# Tuning an Antibody Fv Against Bacterial Thioredoxin

The starting design was an antibody Fv whose heavy chain (HC) and light chain (LC) closed around an exposed loop and the neighbouring helix of bacterial thioredoxin. The structures and binding effects described here, however believable, were computed and never measured.

Target: MIDVKDMDEYLGLIKSSKAVCALFTAQWCPDCQALKPIMPDLEEEYKEVCDFISLDRDAFIDLCQEKDIYGIPSFIVFQDGLELGRFVSKDAKTKAEIDAFLKKTLKI

Starting design: VH: QVQLVQSGAEVKKPGSSVKVSCKASGGSISRQVISWVRQAPGQGLEWMGWILPFYDKTNYAQKFQGRVIITADESSNTAYMELNSLKSEDTAVYYCAKAADPDDDDYDNETYFAFDIWGQGTMVTVSS VL: DIVLTQTPLSLPVSLGDQASISCRSSQSLLPYNAELFLHWYLQKPGQSPKLLIYKGSNRASGVPDRFSGSGSGTDFTLKISRVEAEDLGVYFCSQVQDDATVTFGAGTKLELK

Here is the predicted structure of the unmutated complex.
């Protein structure tokens, strides 16, 4: 998973014709730490249809405010620079919930 | 409203272990971050670790890594802190504390480290 | 690791005085938003700590308007506009680190002259 460093990299990555799932996260967040062990399985499972990137919520706080990302961990799927769907909340998210979101959003 | 009630005071010998309980009522601890904080007599507060019971995820202060075990039993709505290889310096009041709930409109993910509900404290005395 | 330095360690006051307590961190968790992770507690004699201010400036439920928090970066202040007897005790600041561990300041004892 690519750890996004700045806005230029973010803007470039979300313009991909292959779907890109952006994870908004933070190291200090207990819910985000609980998510770490399941992310490699998700990346492998969806590798043919979706790439995964991560953004530090605090480094990208202005972007998070603009996009109304009010909680972490949260997911947004992009394709061709357009938002296809989002899973935004303050709560921890289970693998099953993320799977359901990705299948719905990617129409698979 | 959530309340936290801890087990009673304990007197222990050096080299032994103690396990303090923290029972919650008025709400589930499942999706709550529960921390343990101690206070030696006349001293300040020292954070020991937290548990997020739903994921059985723990995190410990490095000073206590290898000596502290924090667990939770969701069926009894109770968190536990076990401290091993006790020394006289471990004499303290041990508190459990619940983080402010991020689902409340006034709180968010940063409030996982704002401890809004505290147990009454458990005095643990370690003496020969 | 972050060290939180509180000053003064002891603050003698008369009732009705304004009081000011400082908390300084050795480094910021986040240079832009450090106040979001800074919290204040009051521990009255013989009691458990009680949340007073969260995220730098927000009063917890039931906390009177005479309490205010401010600051950014590494420097944070708790002010009491008019000290009342119920405000006496030890004030602690806290901050989370990048590894989701927590640090407390050493405390400031607010006491009568």
């Amino acid at each position: 998973m690519i750890d996004v460093k700045d806005m230029d990299e973010y803007l470039g990555l979300i313009k991909s014709s292959k779907a890109v799932c952006a994870l908004f996260t933070a190291q200090w967040c207990p819910d985000c730490q609980a998510l770490k062990p399941i992310m490699p399985d998700l990346e492998e499972e969806y590798k043919e249809v979706c790439d995964f990137i991560s953004l530090d919520r605090d480094a990208f706080i202005d972007l998070c405010q603009e996009k109304d990302i009010y909680g972490i961990p949260s997911f947004i799927v992009f394709q061709d620079g357009l938002e296809l769907g989002r899973f935004v909340s303050k709560d921890a998210k289970t693998k099953a919930e993320i799977d359901a979101f990705l299948k719905k959003t990617l129409k698979i | 409203q959530v309340q936290l009630v801890q087990s009673g005071a304990e007197v222990k010998k050096p080299g032994s272990s103690v396990k303090v309980s923290c029972k919650a009522s008025g709400g589930s601890i499942s999706r709550q971050v529960i921390s343990w904080v101690r206070q030696a007599p006349g001293q300040g507060l020292e954070w020991m670790g937290w548990i997020l019971p739903f994921y059985d995820k723990t995190n410990y202060a490095q000073k206590f890594q290898g000596r502290v075990i924090i667990t939770a039993d969701e069926s009894s709505n109770t968190a536990y802190m076990e401290l091993n290889s006790l020394k006289s310096e471990d004499t303290a009041v041990y508190y459990c504390a619940k983080a402010a709930d991020p689902d409340d409109d006034d709180y968010d993910n940063e409030t996982y480290f704002a401890f809004d509900i505290w147990g009454q404290g458990t005095m643990v005395t370690v003496s020969s | 690791d972050i060290v939180l330095t509180q000053t003064p360690l002891s603050l003698p006051v008369s009732l009705g005085d304004q009081a000011s307590i400082s908390c300084r961190s050795s480094q910021s968790l986040l240079p832009y938003n450090a106040e979001l992770f800074l919290h204040w507690y009051l521990q009255k004699p013989g009691q458990s700590p009680k949340l007073l201010i969260y995220k730098g400036s927000n009063r917890a439920s039931g906390v009177p308007d005479r309490f205010s928090g401010s600051g950014s970066g590494t420097d944070f202040t708790l002010k009491i506009s008019r000290v009342e007897a119920e405000d006496l005790g030890v004030y602690f600041c806290s901050q989370v680190q990048d590894d989701a561990t927590v640090t407390f300041g050493a405390g400031t004892k607010l006491e009568l002259k």

Residues are numbered sequentially along each chain, and those without an HC or LC label belong to the target.

Target W28 lay against HC N109, HC E110, HC F113, LC F37 and LC A100, while P30 met HC V33, HC W50, HC L52, HC Y112 and HC F113. Among the polar contacts, HC Y112 hydrogen-bonded to D31, HC E110 formed a salt bridge with R57, and HC Y55 and HC N109 bonded to the target's backbone.

## Design 1: HC F113L and LC A100G

With HC F113L and LC A100G in place, recognition of the target was predicted to deteriorate sharply. HC F113 in CDR-H3 had touched W28 and P30, and LC A100 in CDR-L3 had touched W28. The variant had no reliable pose. Shrinking both probably left the tryptophan poorly enclosed, although their effects could not be separated.

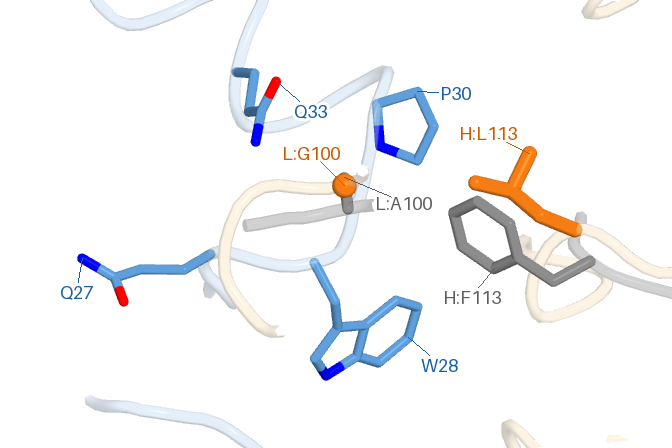
LC A100G and HC F113L near Q27, W28, P30 and Q33, with old side chains gray, new ones orange and target residues blue. These views use one predicted model apiece and draw its polar contacts as dashes; the discussion ignores those that don't recur across predictions.

## Design 2: HC R31G, P102T and Y112E

With HC R31G, P102T and Y112E, the modelled association seemed to weaken greatly, and no dependable pose emerged. HC R31 had grazed A92, the backbone of HC P102 had bonded to K90, and HC Y112 had covered P30 and D31. Trading a hydrogen-bonding ring for a negative charge beside D31 was a plausible cause, but it was not tested alone.

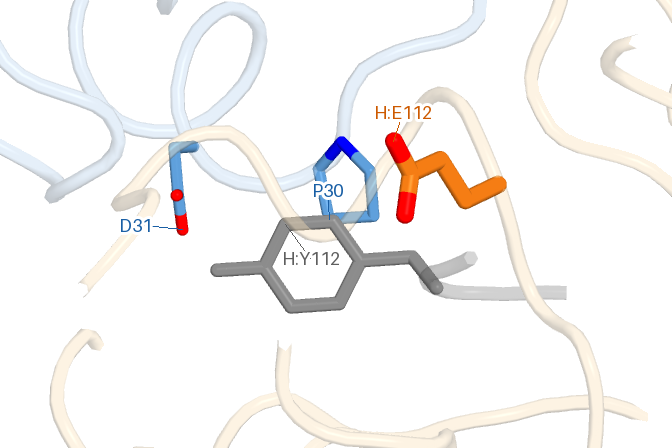
HC Y112E beside P30 and D31, with the variant laid onto the earlier design's pose.

## Design 3: LC F37Y

For variant LC F37Y, predicted affinity fell far below that of the running best. The CDR-L1 phenylalanine had rested against W28, and the tyrosine variant could not be placed with confidence. The added hydroxyl may have crowded the site or been buried without a partner.

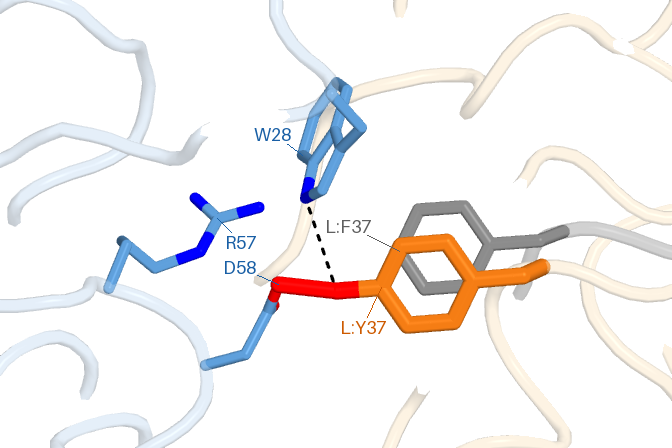
LC F37Y near W28, R57 and D58.

## Design 4: HC F54Y, K57S and D103S

Predicted affinity for the HC F54Y, K57S and D103S variant went up, making it the running best. In CDR-H2, HC Y54 kept the contact with T94, while HC S57 gave up the lysine's contact with Q33 and brushed A34. In CDR-H3, HC S103 removed a negative charge near D91, perhaps relieving repulsion.

HC Y55 also gained a bond to the T94 backbone, the HC D104 backbone bonded to K90, LC Y32 reached I61, and HC E110 no longer lay close to D58. No single mutation could claim the credit.

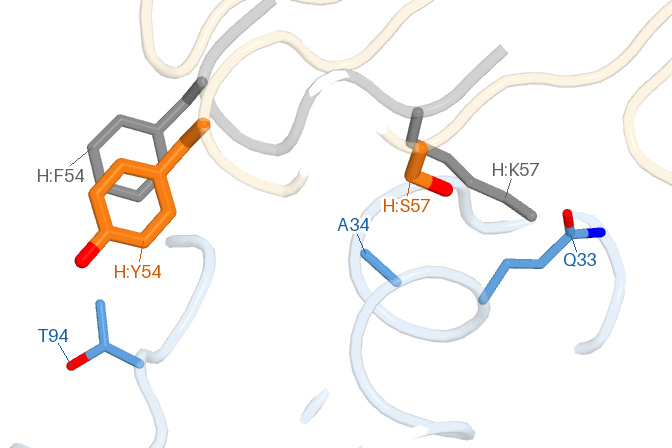
HC F54Y and K57S near Q33, A34 and T94.

## Design 5: LC A100W

When LC A100W was examined, the prediction was greatly reduced binding. Alanine had fitted against W28, whereas tryptophan gave no credible pose. The position probably had too little room for an indole ring.

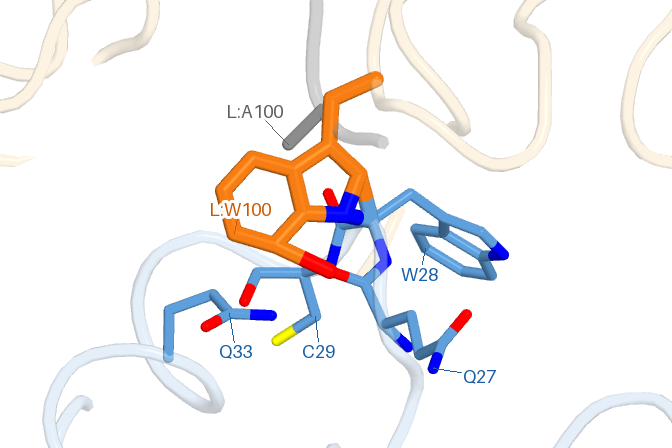
LC A100W near Q27, W28, C29 and Q33.

## Design 6: HC Y55F, HC S103D and LC A34G

The HC Y55F, HC S103D and LC A34G mutations severely compromised predicted affinity and left the pose uncertain. Phenylalanine lacked the hydroxyl with which HC Y55 had bonded to the backbone of K93 and T94, and HC D103 restored the charge near D91. LC A34 had made no lasting contact. Both HC changes were plausible causes, but neither was isolated.

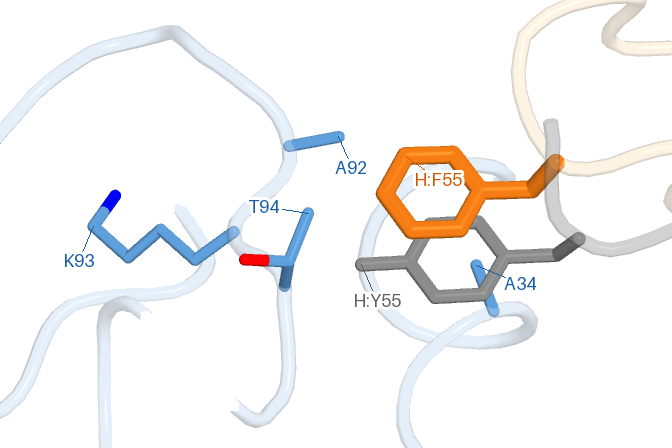
HC Y55F near A34, A92, K93 and T94.

## Design 7: HC E110D

Once HC E110D was made, predicted recognition deteriorated. Aspartate kept the salt bridge with R57 but lost glutamate's packing against W28. LC Y32 moved from I61 to A59, and the HC D104 bond to K90 disappeared. Charge alone seemed insufficient, and the shorter side chain may have shifted the loops to reach R57.

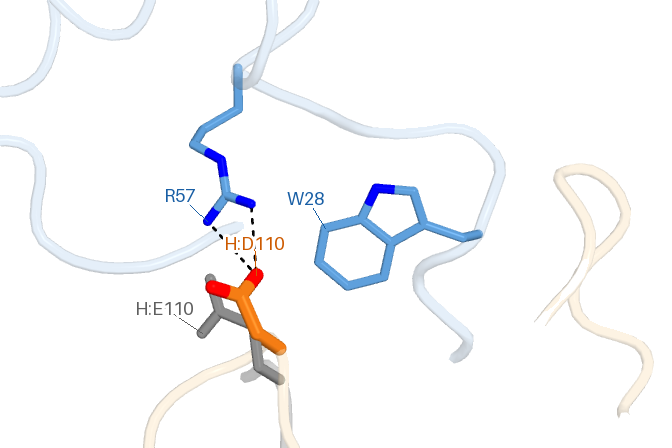
HC E110D beside W28 and R57.

## Design 8: HC R31Q and E110D

With HC R31Q and E110D, the computed association seemed to weaken. Glutamine lost the CDR-H1 arginine's glancing contacts with A92, T94 and E97, and HC Y55 lost its bond to T94. HC D110 again held R57 but not W28. Because that mutation had been unfavorable alone, the result said little about glutamine.

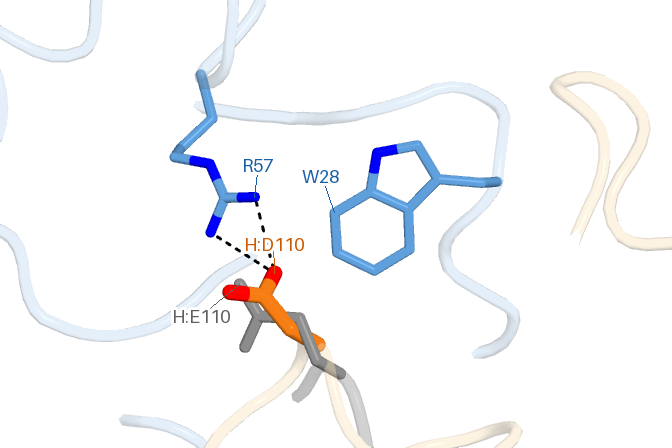
HC E110D, from the double mutant, near W28 and R57.

## Design 9: HC R31S and LC D99E

For variant HC R31S with LC D99E, predicted affinity decreased relative to the running best. HC S31 made no stable contact, and HC Y55 again lost its bond to T94. LC D99 had only skimmed Q27 and Q33, whereas LC E99 and LC A100 now formed backbone hydrogen bonds with Q27. These and other new contacts did not explain the decline.

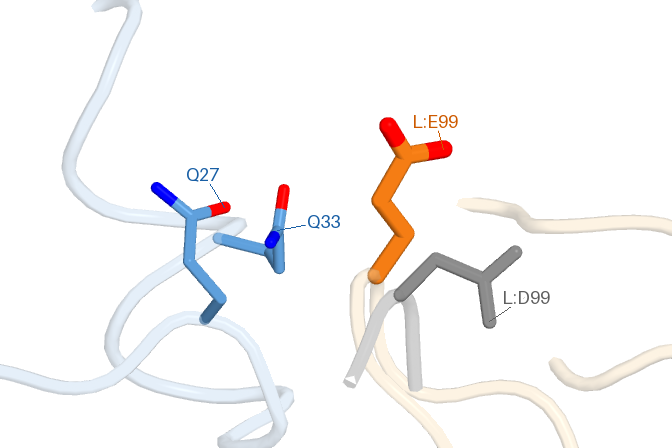
LC D99E near Q27 and Q33.

## Design 10: HC S57V, LC F37D and LC A100S

Predicted affinity for the HC S57V, LC F37D and LC A100S variant went down. HC V57 sat more fully against A34, and LC S100 still touched W28 while adding hydrogen bonds to Q33 and the backbone of Q27 and W28. LC D37, however, lost the phenylalanine's contact with W28. The polar gains may not have repaid the loss of aromatic packing.

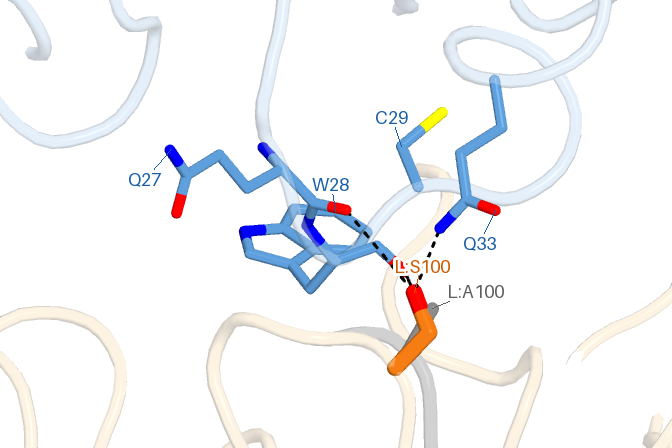
LC A100S near Q27, W28, C29 and Q33.

## Design 11: HC A100P and S103G

When HC A100P and S103G were examined, the prediction was enhanced binding, and this design became the running best. HC position 100 stayed out of contact, and HC G103 grazed K90 and D91 as serine had. HC R31 gained a salt bridge with E97, although HC D101 approached the like-charged D91 and HC L52 left D31. Proline restricts a backbone and glycine frees it, so the pair may have reshaped CDR-H3.

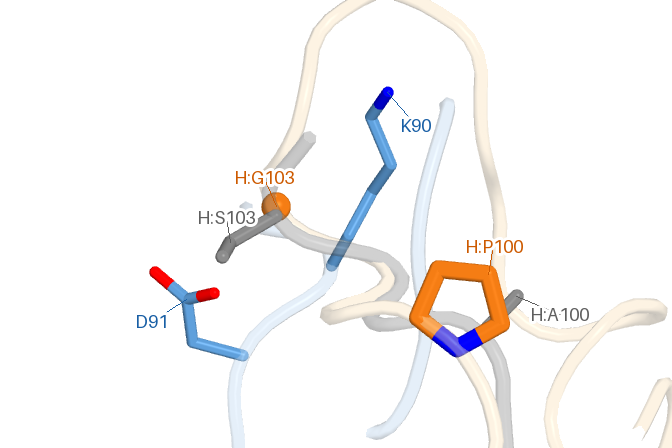
HC S103G and A100P, with K90 and D91.

## Design 12: HC R31H

The HC R31H mutation left predicted affinity about the same, so arginine was retained. Histidine lost the salt bridge with E97, while HC L52 regained D31 and HC Y112 reached W28 and C29. Either the bridge contributed little or the new packing offset its loss.

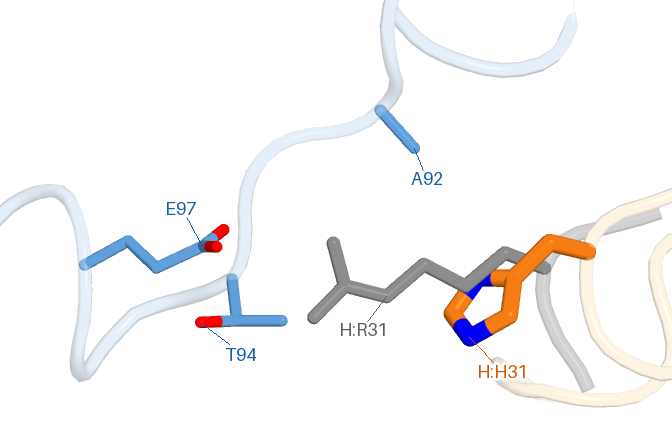
HC R31H near A92, T94 and E97.

## Design 13: HC D116A

Once HC D116A was made, predicted recognition improved, and the variant became the running best. Neither side chain at this CDR-H3 position engaged the target, so the effect was presumably indirect, through loop shape or reduced negative charge. HC R31 settled against T94, HC Y55 reached L35 and the K95 backbone, and HC D101 was no longer close to D91. These changes came with the loss of backbone bonds from HC P102 and HC Y107 to K90.

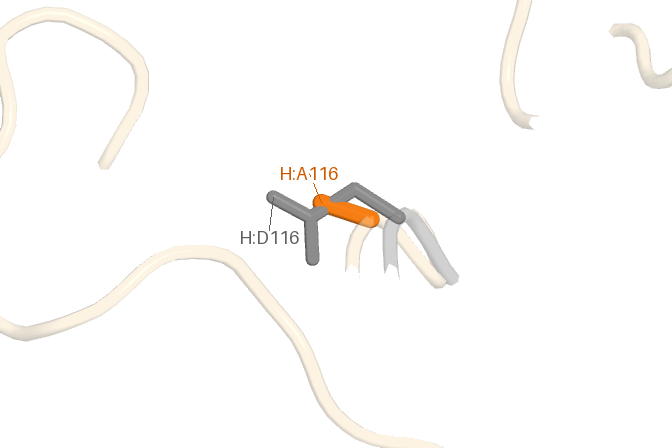
HC D116A, with no target residue close enough to be drawn.

## Design 14: HC S57N, HC N109S and LC D98S

With HC S57N, HC N109S and LC D98S, the modelled association seemed to deteriorate greatly. HC N57 kept the contact with A34, and LC S98 made a backbone bond with W28, which aspartate had only brushed. HC S109 still touched W28 and bonded to the I72 backbone, but lost asparagine's packing on I72 and its bond to the K90 backbone. Serine was probably too short to span both loops, though the other mutations may have contributed. HC R31, HC W50 and HC Y55 also lost contacts.

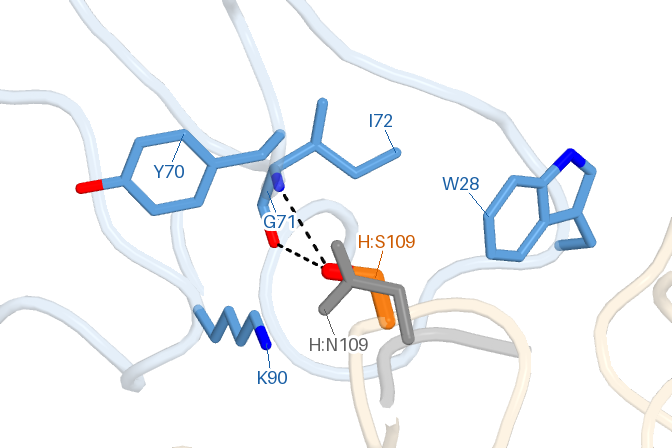
HC N109S near W28, Y70, G71, I72 and K90.

## The final design

Design 13 was the best overall, with a confidently modelled interface and far better predicted binding than the start. It carried HC F54Y, K57S, A100P, D103G and D116A, with the LC unchanged.

Final design: VH: QVQLVQSGAEVKKPGSSVKVSCKASGGSISRQVISWVRQAPGQGLEWMGWILPYYDSTNYAQKFQGRVIITADESSNTAYMELNSLKSEDTAVYYCAKAPDPGDDDYDNETYFAFAIWGQGTMVTVSS VL: DIVLTQTPLSLPVSLGDQASISCRSSQSLLPYNAELFLHWYLQKPGQSPKLLIYKGSNRASGVPDRFSGSGSGTDFTLKISRVEAEDLGVYFCSQVQDDATVTFGAGTKLELK

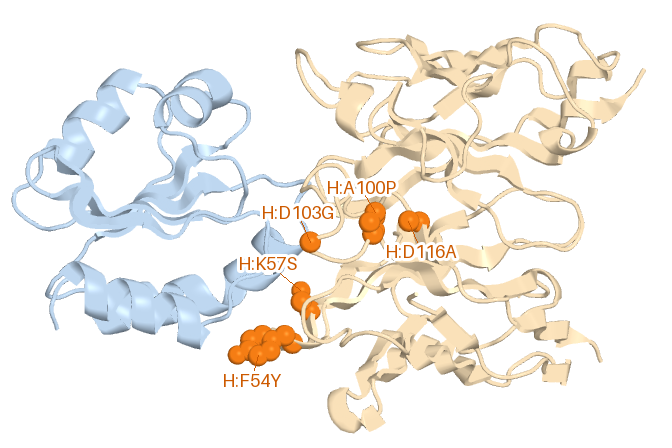
The whole final complex, with the target pale blue, the binder pale orange and side chains that differ from the start as orange spheres.

## What this target wants from a binder

The predictions favored a close, largely nonpolar fit around W28 and P30, with phenylalanine at LC 37, a small residue at LC 100 and aromatic rings at HC 50, 112 and 113. Around this core they favored polar groups with enough reach: HC E110 for R57, HC N109 for the I72 and K90 backbone, HC Y112 for D31 and HC Y55 for the backbone near K93. Support for HC 55, 109, 112 and 113 came only from contacts and combined mutations, and HC W50 was never varied.

Uncharged residues were preferred at HC 103, near D91, and at HC 116, outside the interface, while HC 31 tolerated histidine. The predictions argued against adding bulk or removing packing beside W28, shortening HC E110, and placing acidic side chains near D31 or D91. Extra hydrogen bonds were no guarantee of a better design.